The starting design is a 64-residue minibinder that lays two helices against holo-[acyl-carrier-protein] synthase from Hyphomicrobiales.

Target sequence: MTVLGHGIDLVDVEEIAALLKLSDDFLNRCFSNAERERLLEIVANAERIAARFAVKEAVLKALGRGFGNGFSFQDVEVFNHQSGAPFVVLHGRVRELSDSLGVSNWLVSLSHDGGKAIASVIAT

Starting design: DREELEVIYDGHNQNLLAYFLAYRARFDGGDLRSARVYRSRFRAHLSLAAVVKGMLEELERRAQ

The two are predicted to dock like this:
Amino acid sequence: MTVLGHGIDLVDVEEIAALLKLSDDFLNRCFSNAERERLLEIVANAERIAARFAVKEAVLKALGRGFGNGFSFQDVEVFNHQSGAPFVVLHGRVRELSDSLGVSNWLVSLSHDGGKAIASVIAT
Amino acid sequence: DREELEVIYDGHNQNLLAYFLAYRARFDGGDLRSARVYRSRFRAHLSLAAVVKGMLEELERRAQ
């Protein structure tokens, strides 16, 4: 197993909670239709949503990029296997860059506690 | 009045996401000085939007 990239990100849950409380704009801009449907099904709270946002940022960091310039947060989808283990599905320019670097797998870990959400991703 | 408060709320709400995302982009890119400025703007608009939303909710309760 060769590590091709590593990303870590930390997000303030209170800030995400505040965005969620005031409007749907954050979810509509940063999460795909499929992600939003799943978040509604599980009645996701601000901590879970913040952790998934952190995964998206961590993936971009692992690829040596930030959002913008055609890199959309909706192109990094975050889901869970039946086991509860998180995984990502990449689309668009994010997928193209990942493929071009030879990434075949993404290892994803996330957690939230004490008002923070954290994500760590490894491209292999 | 209600209509004026809704315009004020929408104005703050339109800026919130833009400032948040600018803050995140600068923070993740290592431009911490700019990130602090955008985070401060985000938090200021967040506080004002929350106050105005509370005022709108009070007006709705009184109208029922």

Binder helix 1 sets L17, F20 and L21 on a largely hydrophobic patch around target I16, L19, F26 and F53, while its R24 and D28 reach a charged cluster of target D9, E57 and K61. Helix 2 runs alongside, from target D12 and E15 to L22. All structures and outcomes here are computed rather than measured, with each effect judged by comparing predicted interfaces. Each variant is built on, and compared with, the best design so far, called the baseline.

Q: What does R to S at position 24, in helix 1, do?

A: It brings a large predicted loss. Binder R24 forms salt bridges with target D9 and E57, hydrogen-bonds to the L10 backbone and lies against F53. Serine has neither the charge nor the reach for this, and the variant cannot be placed reliably on the target.

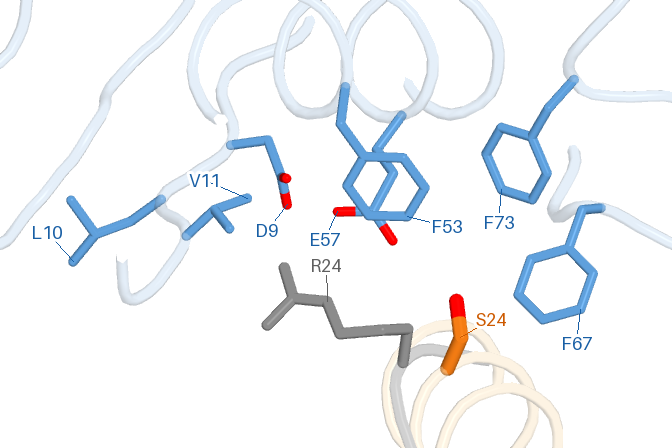
R to S at position 24, overlaid on the baseline pose near target D9, L10 and E57, with the old side chain gray, the new one orange and target residues blue. Throughout, dashed lines are the polar contacts of just the one model drawn; the text counts only contacts that most of the models share.

Q: How does Y to F at neighboring position 23 fare?

A: The calculation shows little difference, so the baseline stays. Removing the hydroxyl ends a hydrogen bond to target E15, which the ring now only grazes. That bond apparently contributes little.

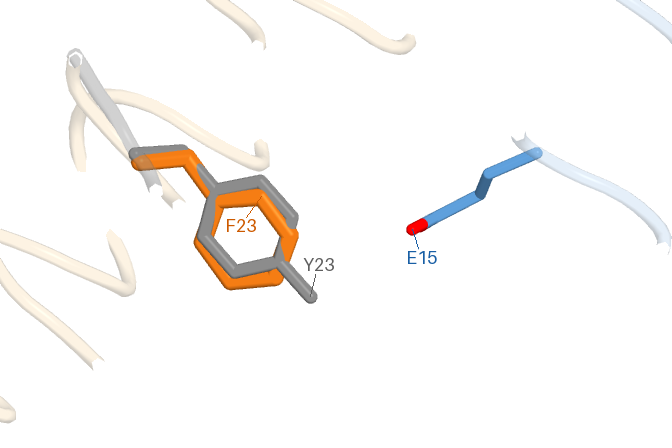
Y to F at position 23, beside target E15.

Q: What about N to Y at position 13, earlier in helix 1?

A: Predicted affinity is essentially unchanged, and N13 stays. The asparagine only brushes target L22, S23 and D25, whereas tyrosine rests on them and hydrogen-bonds to S23 and the F26 backbone. Added contacts need not mean a better interface.

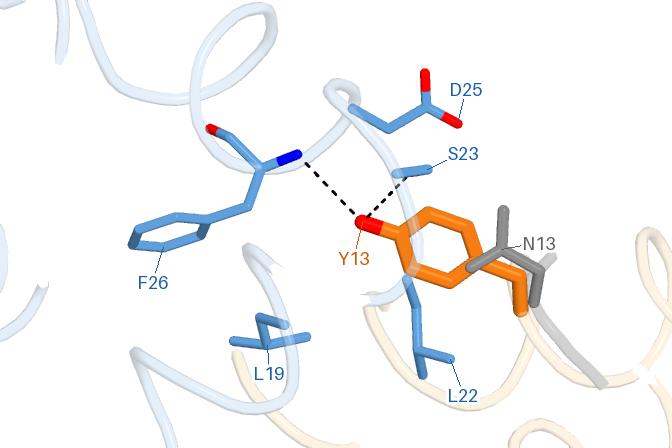
N to Y at position 13, with target L22, S23, D25 and F26.

Q: What follows from Y to F at position 9, in helix 1?

A: The modelled interface improves, and F9 enters the baseline. Tyrosine sits against target L22 and hydrogen-bonds to its backbone, while phenylalanine hardly reaches it. However, binder A49 now meets that leucine and binder K53 bonds to its backbone, so the gain may come from helix 2 settling in.

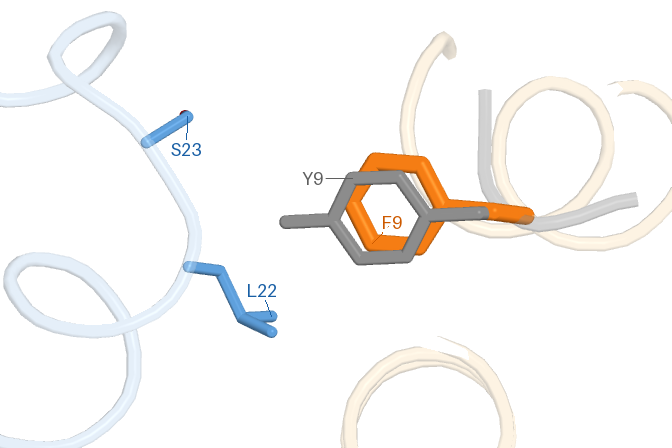
Y to F at position 9, near target L22 and S23.

Q: What happens with R to A at position 39, in helix 2?

A: The calculation strongly disfavors it. Binder R39 forms salt bridges with target D12 and E15, and with alanine no dependable pose emerges. These acids seem to need their positive partner.

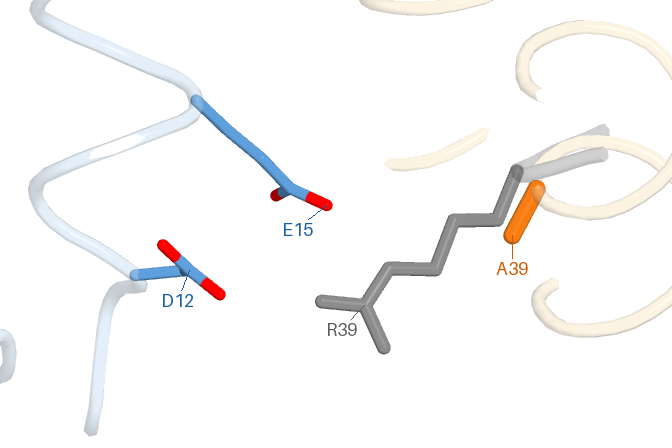
R to A at position 39, overlaid on the baseline pose by target D12 and E15.

Q: How does R to M at position 24 compare?

A: Predicted affinity decreases sharply. Methionine is long but uncharged, and it trades arginine's bonds to target D9, L10 and E57 for contact with C30 and F73. The binder shifts, and its L17 leaves target F26 and R29. Length alone appears insufficient.

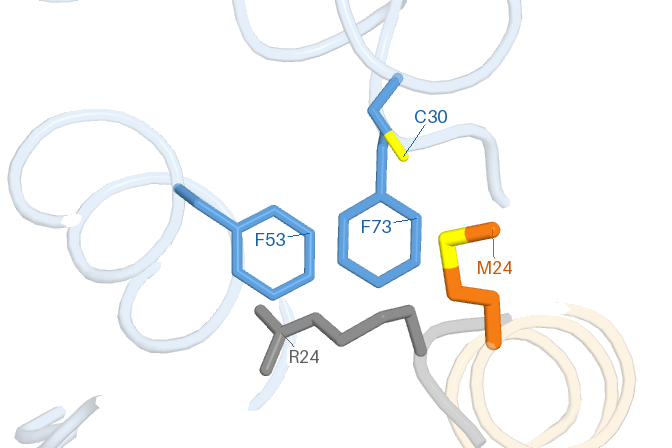
R to M at position 24, with the old binder overlaid on the new pose near target C30, F53 and F73.

Q: What is the effect of F to N at position 42, in helix 2?

A: The modelled interface deteriorates greatly. Binder F42 covers target E15 and L19, whereas the small, polar asparagine just skims L19. Binder L16 also moves from target L19 to L22. Lost hydrophobic cover over L19 is a likely cause.

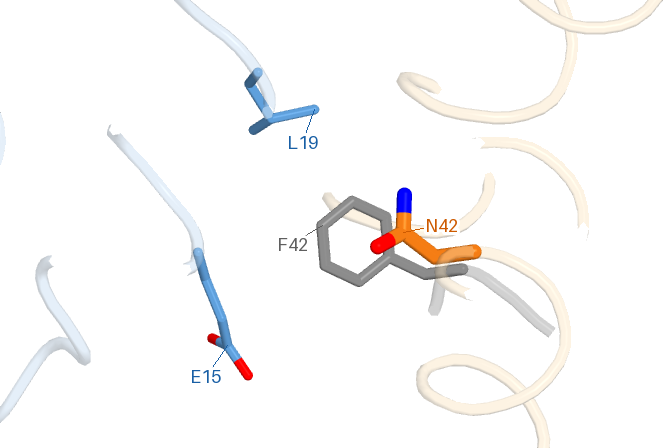
F to N at position 42, with target E15 and L19.

Q: And R to Y at position 24?

A: The result is a large predicted loss. Tyrosine still lies against target F53 and E57 but makes neither the salt bridges nor the backbone hydrogen bond, and binder Y23 and K53 lose contacts too. Filling the space does not seem to replace arginine's polar chemistry.

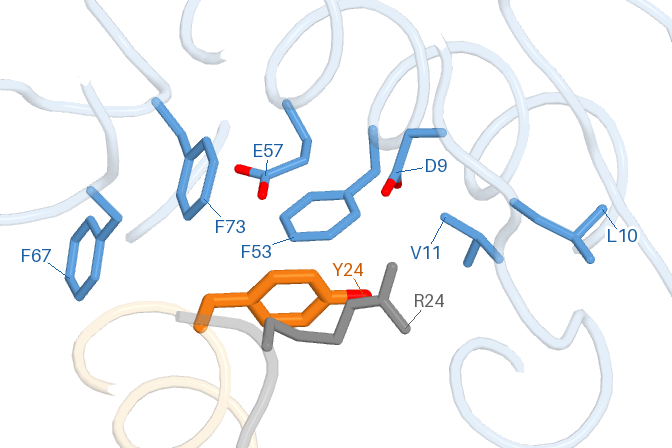
R to Y at position 24, among target D9, L10, F53 and E57.

Q: Where does Y to L at position 23 lead?

A: It is heavily disfavored by the calculation. Binder Y23 leans on target E15 and hydrogen-bonds to it, while the leucine variant has no trustworthy placement. Since phenylalanine is tolerated, the aromatic ring probably matters more than the hydroxyl.

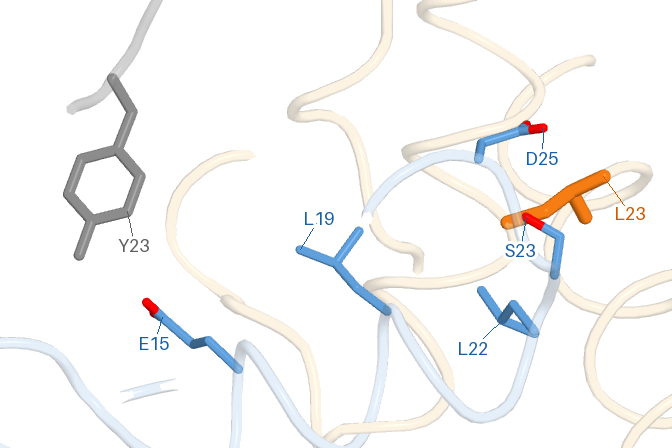
Y to L at position 23, overlaid on the baseline pose near target E15 and L19.

Q: What comes of D to N at position 28 together with L to A at position 46, one in each helix?

A: Predicted affinity increases, and both changes are carried forward. Binder D28 forms a salt bridge with target K61 but sits close to the like charges of D9 and E57. Neutral asparagine hydrogen-bonds to both E57 and K61. At binder position 46, alanine gives up most of leucine's contact with target A18 and L22. Relief of repulsion is a plausible explanation, but neither change is tested alone.

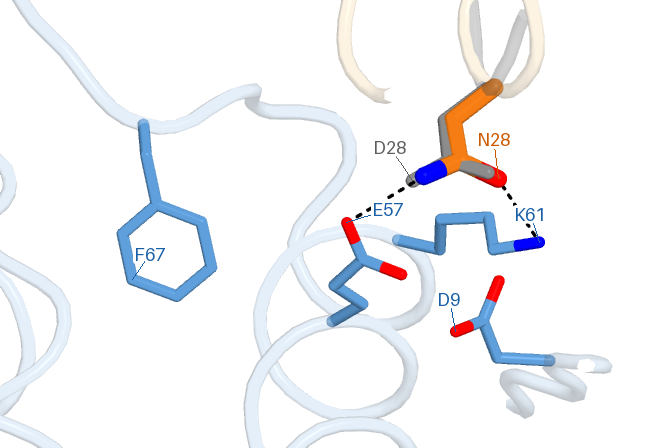
D to N at position 28, with target D9, E57 and K61.

Q: How does F to R at position 20, in helix 1, turn out?

A: The modelled interface deteriorates severely. Binder F20 nestles among target I16, L19 and F53, and the arginine variant finds no convincing pose. Burying a charge in this hydrophobic patch is probably too costly.

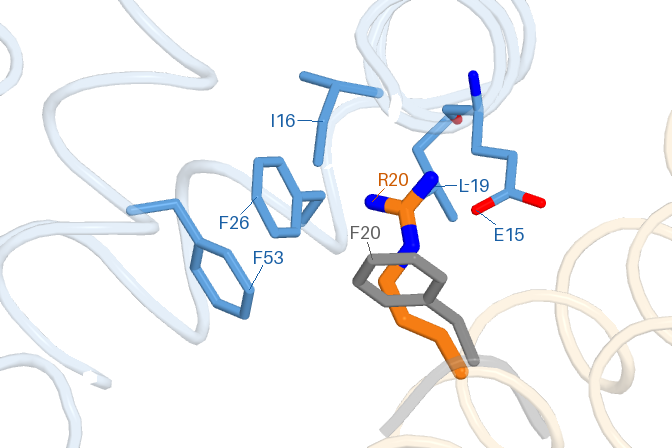
F to R at position 20, overlaid on the baseline pose among target I16, L19 and F53.

Q: What does N to E at position 28 do?

A: Predicted affinity falls steeply. Binder N28 hydrogen-bonds to target E57 and K61, whereas glutamate leaves the binder's placement uncertain. It returns a negative charge, on a longer side chain, to the vicinity of target D9 and E57, so repulsion or crowding may be responsible.

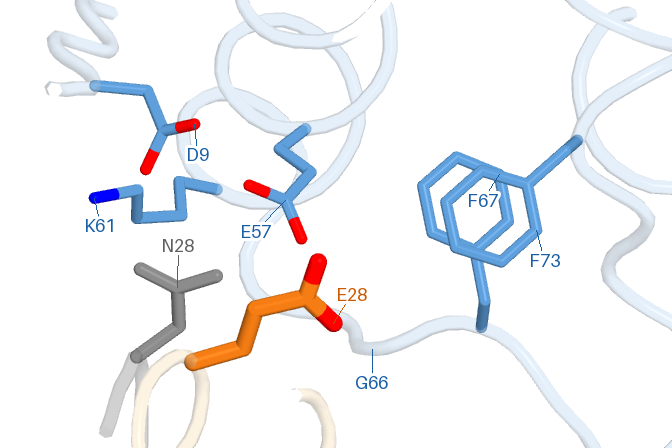
N to E at position 28, overlaid on the baseline pose near target D9, E57 and K61.

Q: What about A to E at position 49 with A to Y at position 50, both in helix 2?

A: The pair gives a large predicted loss. Binder A49 rests on target L22, with A50 at its fringe. The variant sits differently, with E49 lacking a stable partner and Y50 meeting target F67, G68 and F73. The original fit may need small residues here, though the two effects cannot be separated.

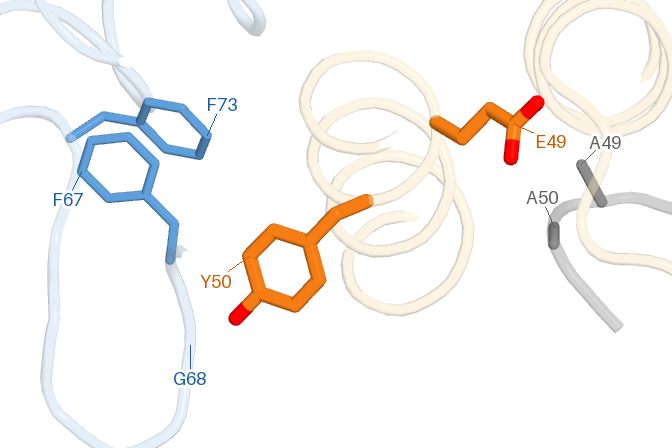
A to E at position 49 and A to Y at position 50, with the old binder overlaid on the new pose near target F67, G68 and F73.

Q: How do L to M at position 21 and R to V at position 24 fare together?

A: They are strongly disfavored by the calculation. The binder takes another pose, in which M21 meets target D25, F26 and R29 instead of leucine's R29, F53 and F73. Binder V24 touches target C30 and F73, without salt bridges. Losing arginine could suffice to explain this, so methionine's own effect is unknown.

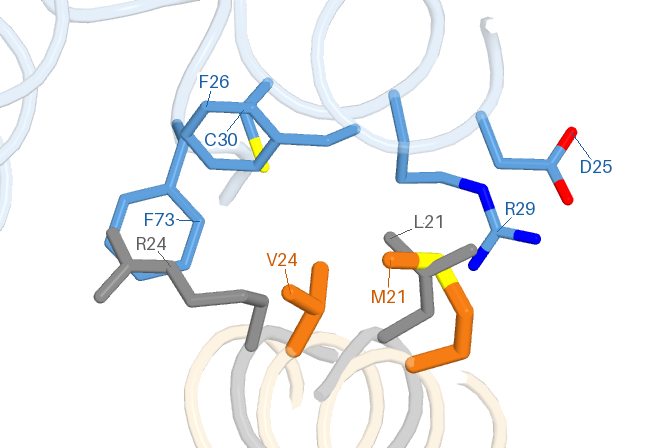
L to M at position 21 and R to V at position 24, with the old binder overlaid on the new pose near target F26, R29, C30 and F73.

Q: What happens with F to W at position 9?

A: Predicted affinity decreases. In the current baseline, binder F9 lies against target L22, while tryptophan makes only glancing contact. The larger ring may fit this spot less well.

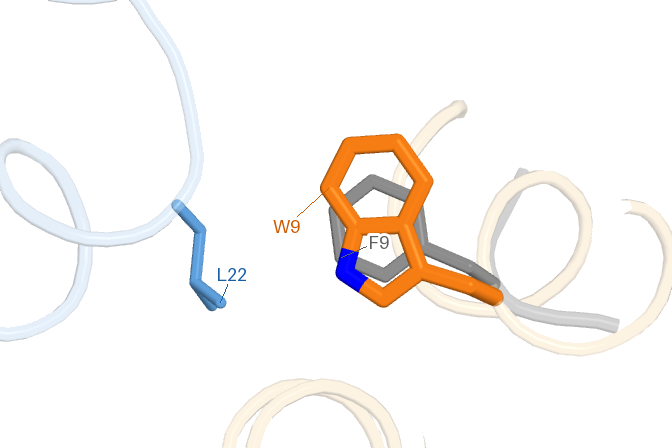
F to W at position 9, beside target L22.

Q: What results from R to I at position 24 plus R to N at position 39?

A: A large predicted loss follows. The changes remove the positive partners of target D9, E57, D12 and E15, and no reliable pose remains. Binder R39 does lie near the like charge of target K116, but any relief there appears outweighed.

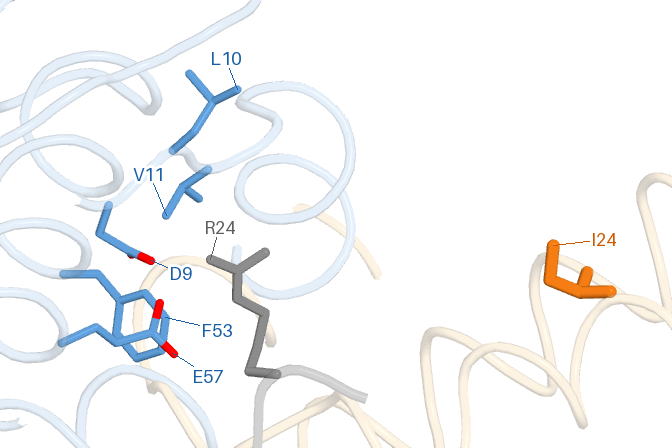
R to I at position 24, overlaid on the baseline pose near target D9, F53 and E57.

Q: What is the effect of L to A at position 16, in helix 1?

A: It is favored by the calculation and joins the baseline. Leucine presses on target L19, while alanine only brushes L19 and L22. Elsewhere, binder N13 gains hydrogen bonds to target S23 and D25, and binder F20 reaches target F26, although binder L17 and R43 lose contact with target R29 and D12, respectively. The smaller side chain may let helix 1 seat better.

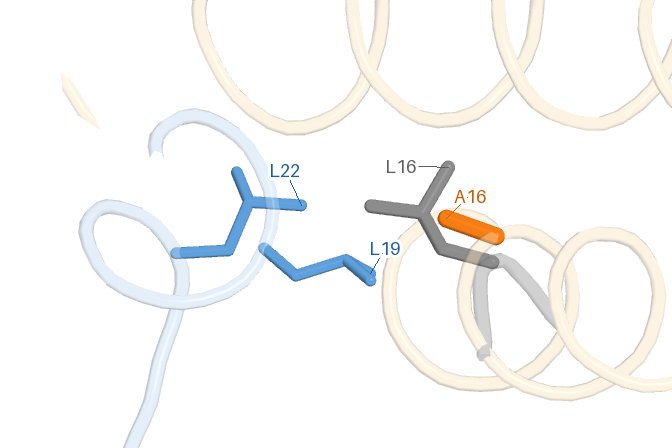
L to A at position 16, with target L19 and L22.

The best design overall carries F9, A16, N28 and A46. It shows a large predicted gain over the start, and its interface is modelled with confidence.

Final design: DREELEVIFDGHNQNALAYFLAYRARFNGGDLRSARVYRSRFRAHASLAAVVKGMLEELERRAQ

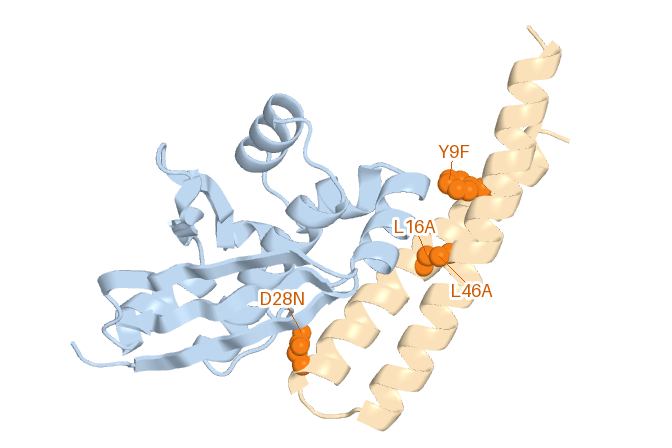
The whole final complex, with the target pale blue, the binder pale orange and side chains that differ from the start as orange spheres.

Against this target, the predictions favor a hydrophobic center flanked by arginines. Binder F20 and F42 cover the patch around target L19, with binder L17 and L21 extending the contact. Binder R24 pairs with target D9 and E57, and binder R39 with target D12 and E15. Every tested replacement of either arginine comes with a large predicted loss.

Around that core, the calculation prefers an aromatic ring at binder position 23, phenylalanine over tyrosine or tryptophan at 9, and alanine over leucine at 16. Neutral, hydrogen-bonding N28 is favored in combination with small A46. The predictions argue against arginine at 20, a small polar residue at 42, glutamate at 28, and glutamate and tyrosine together in place of the alanines at 49 and 50.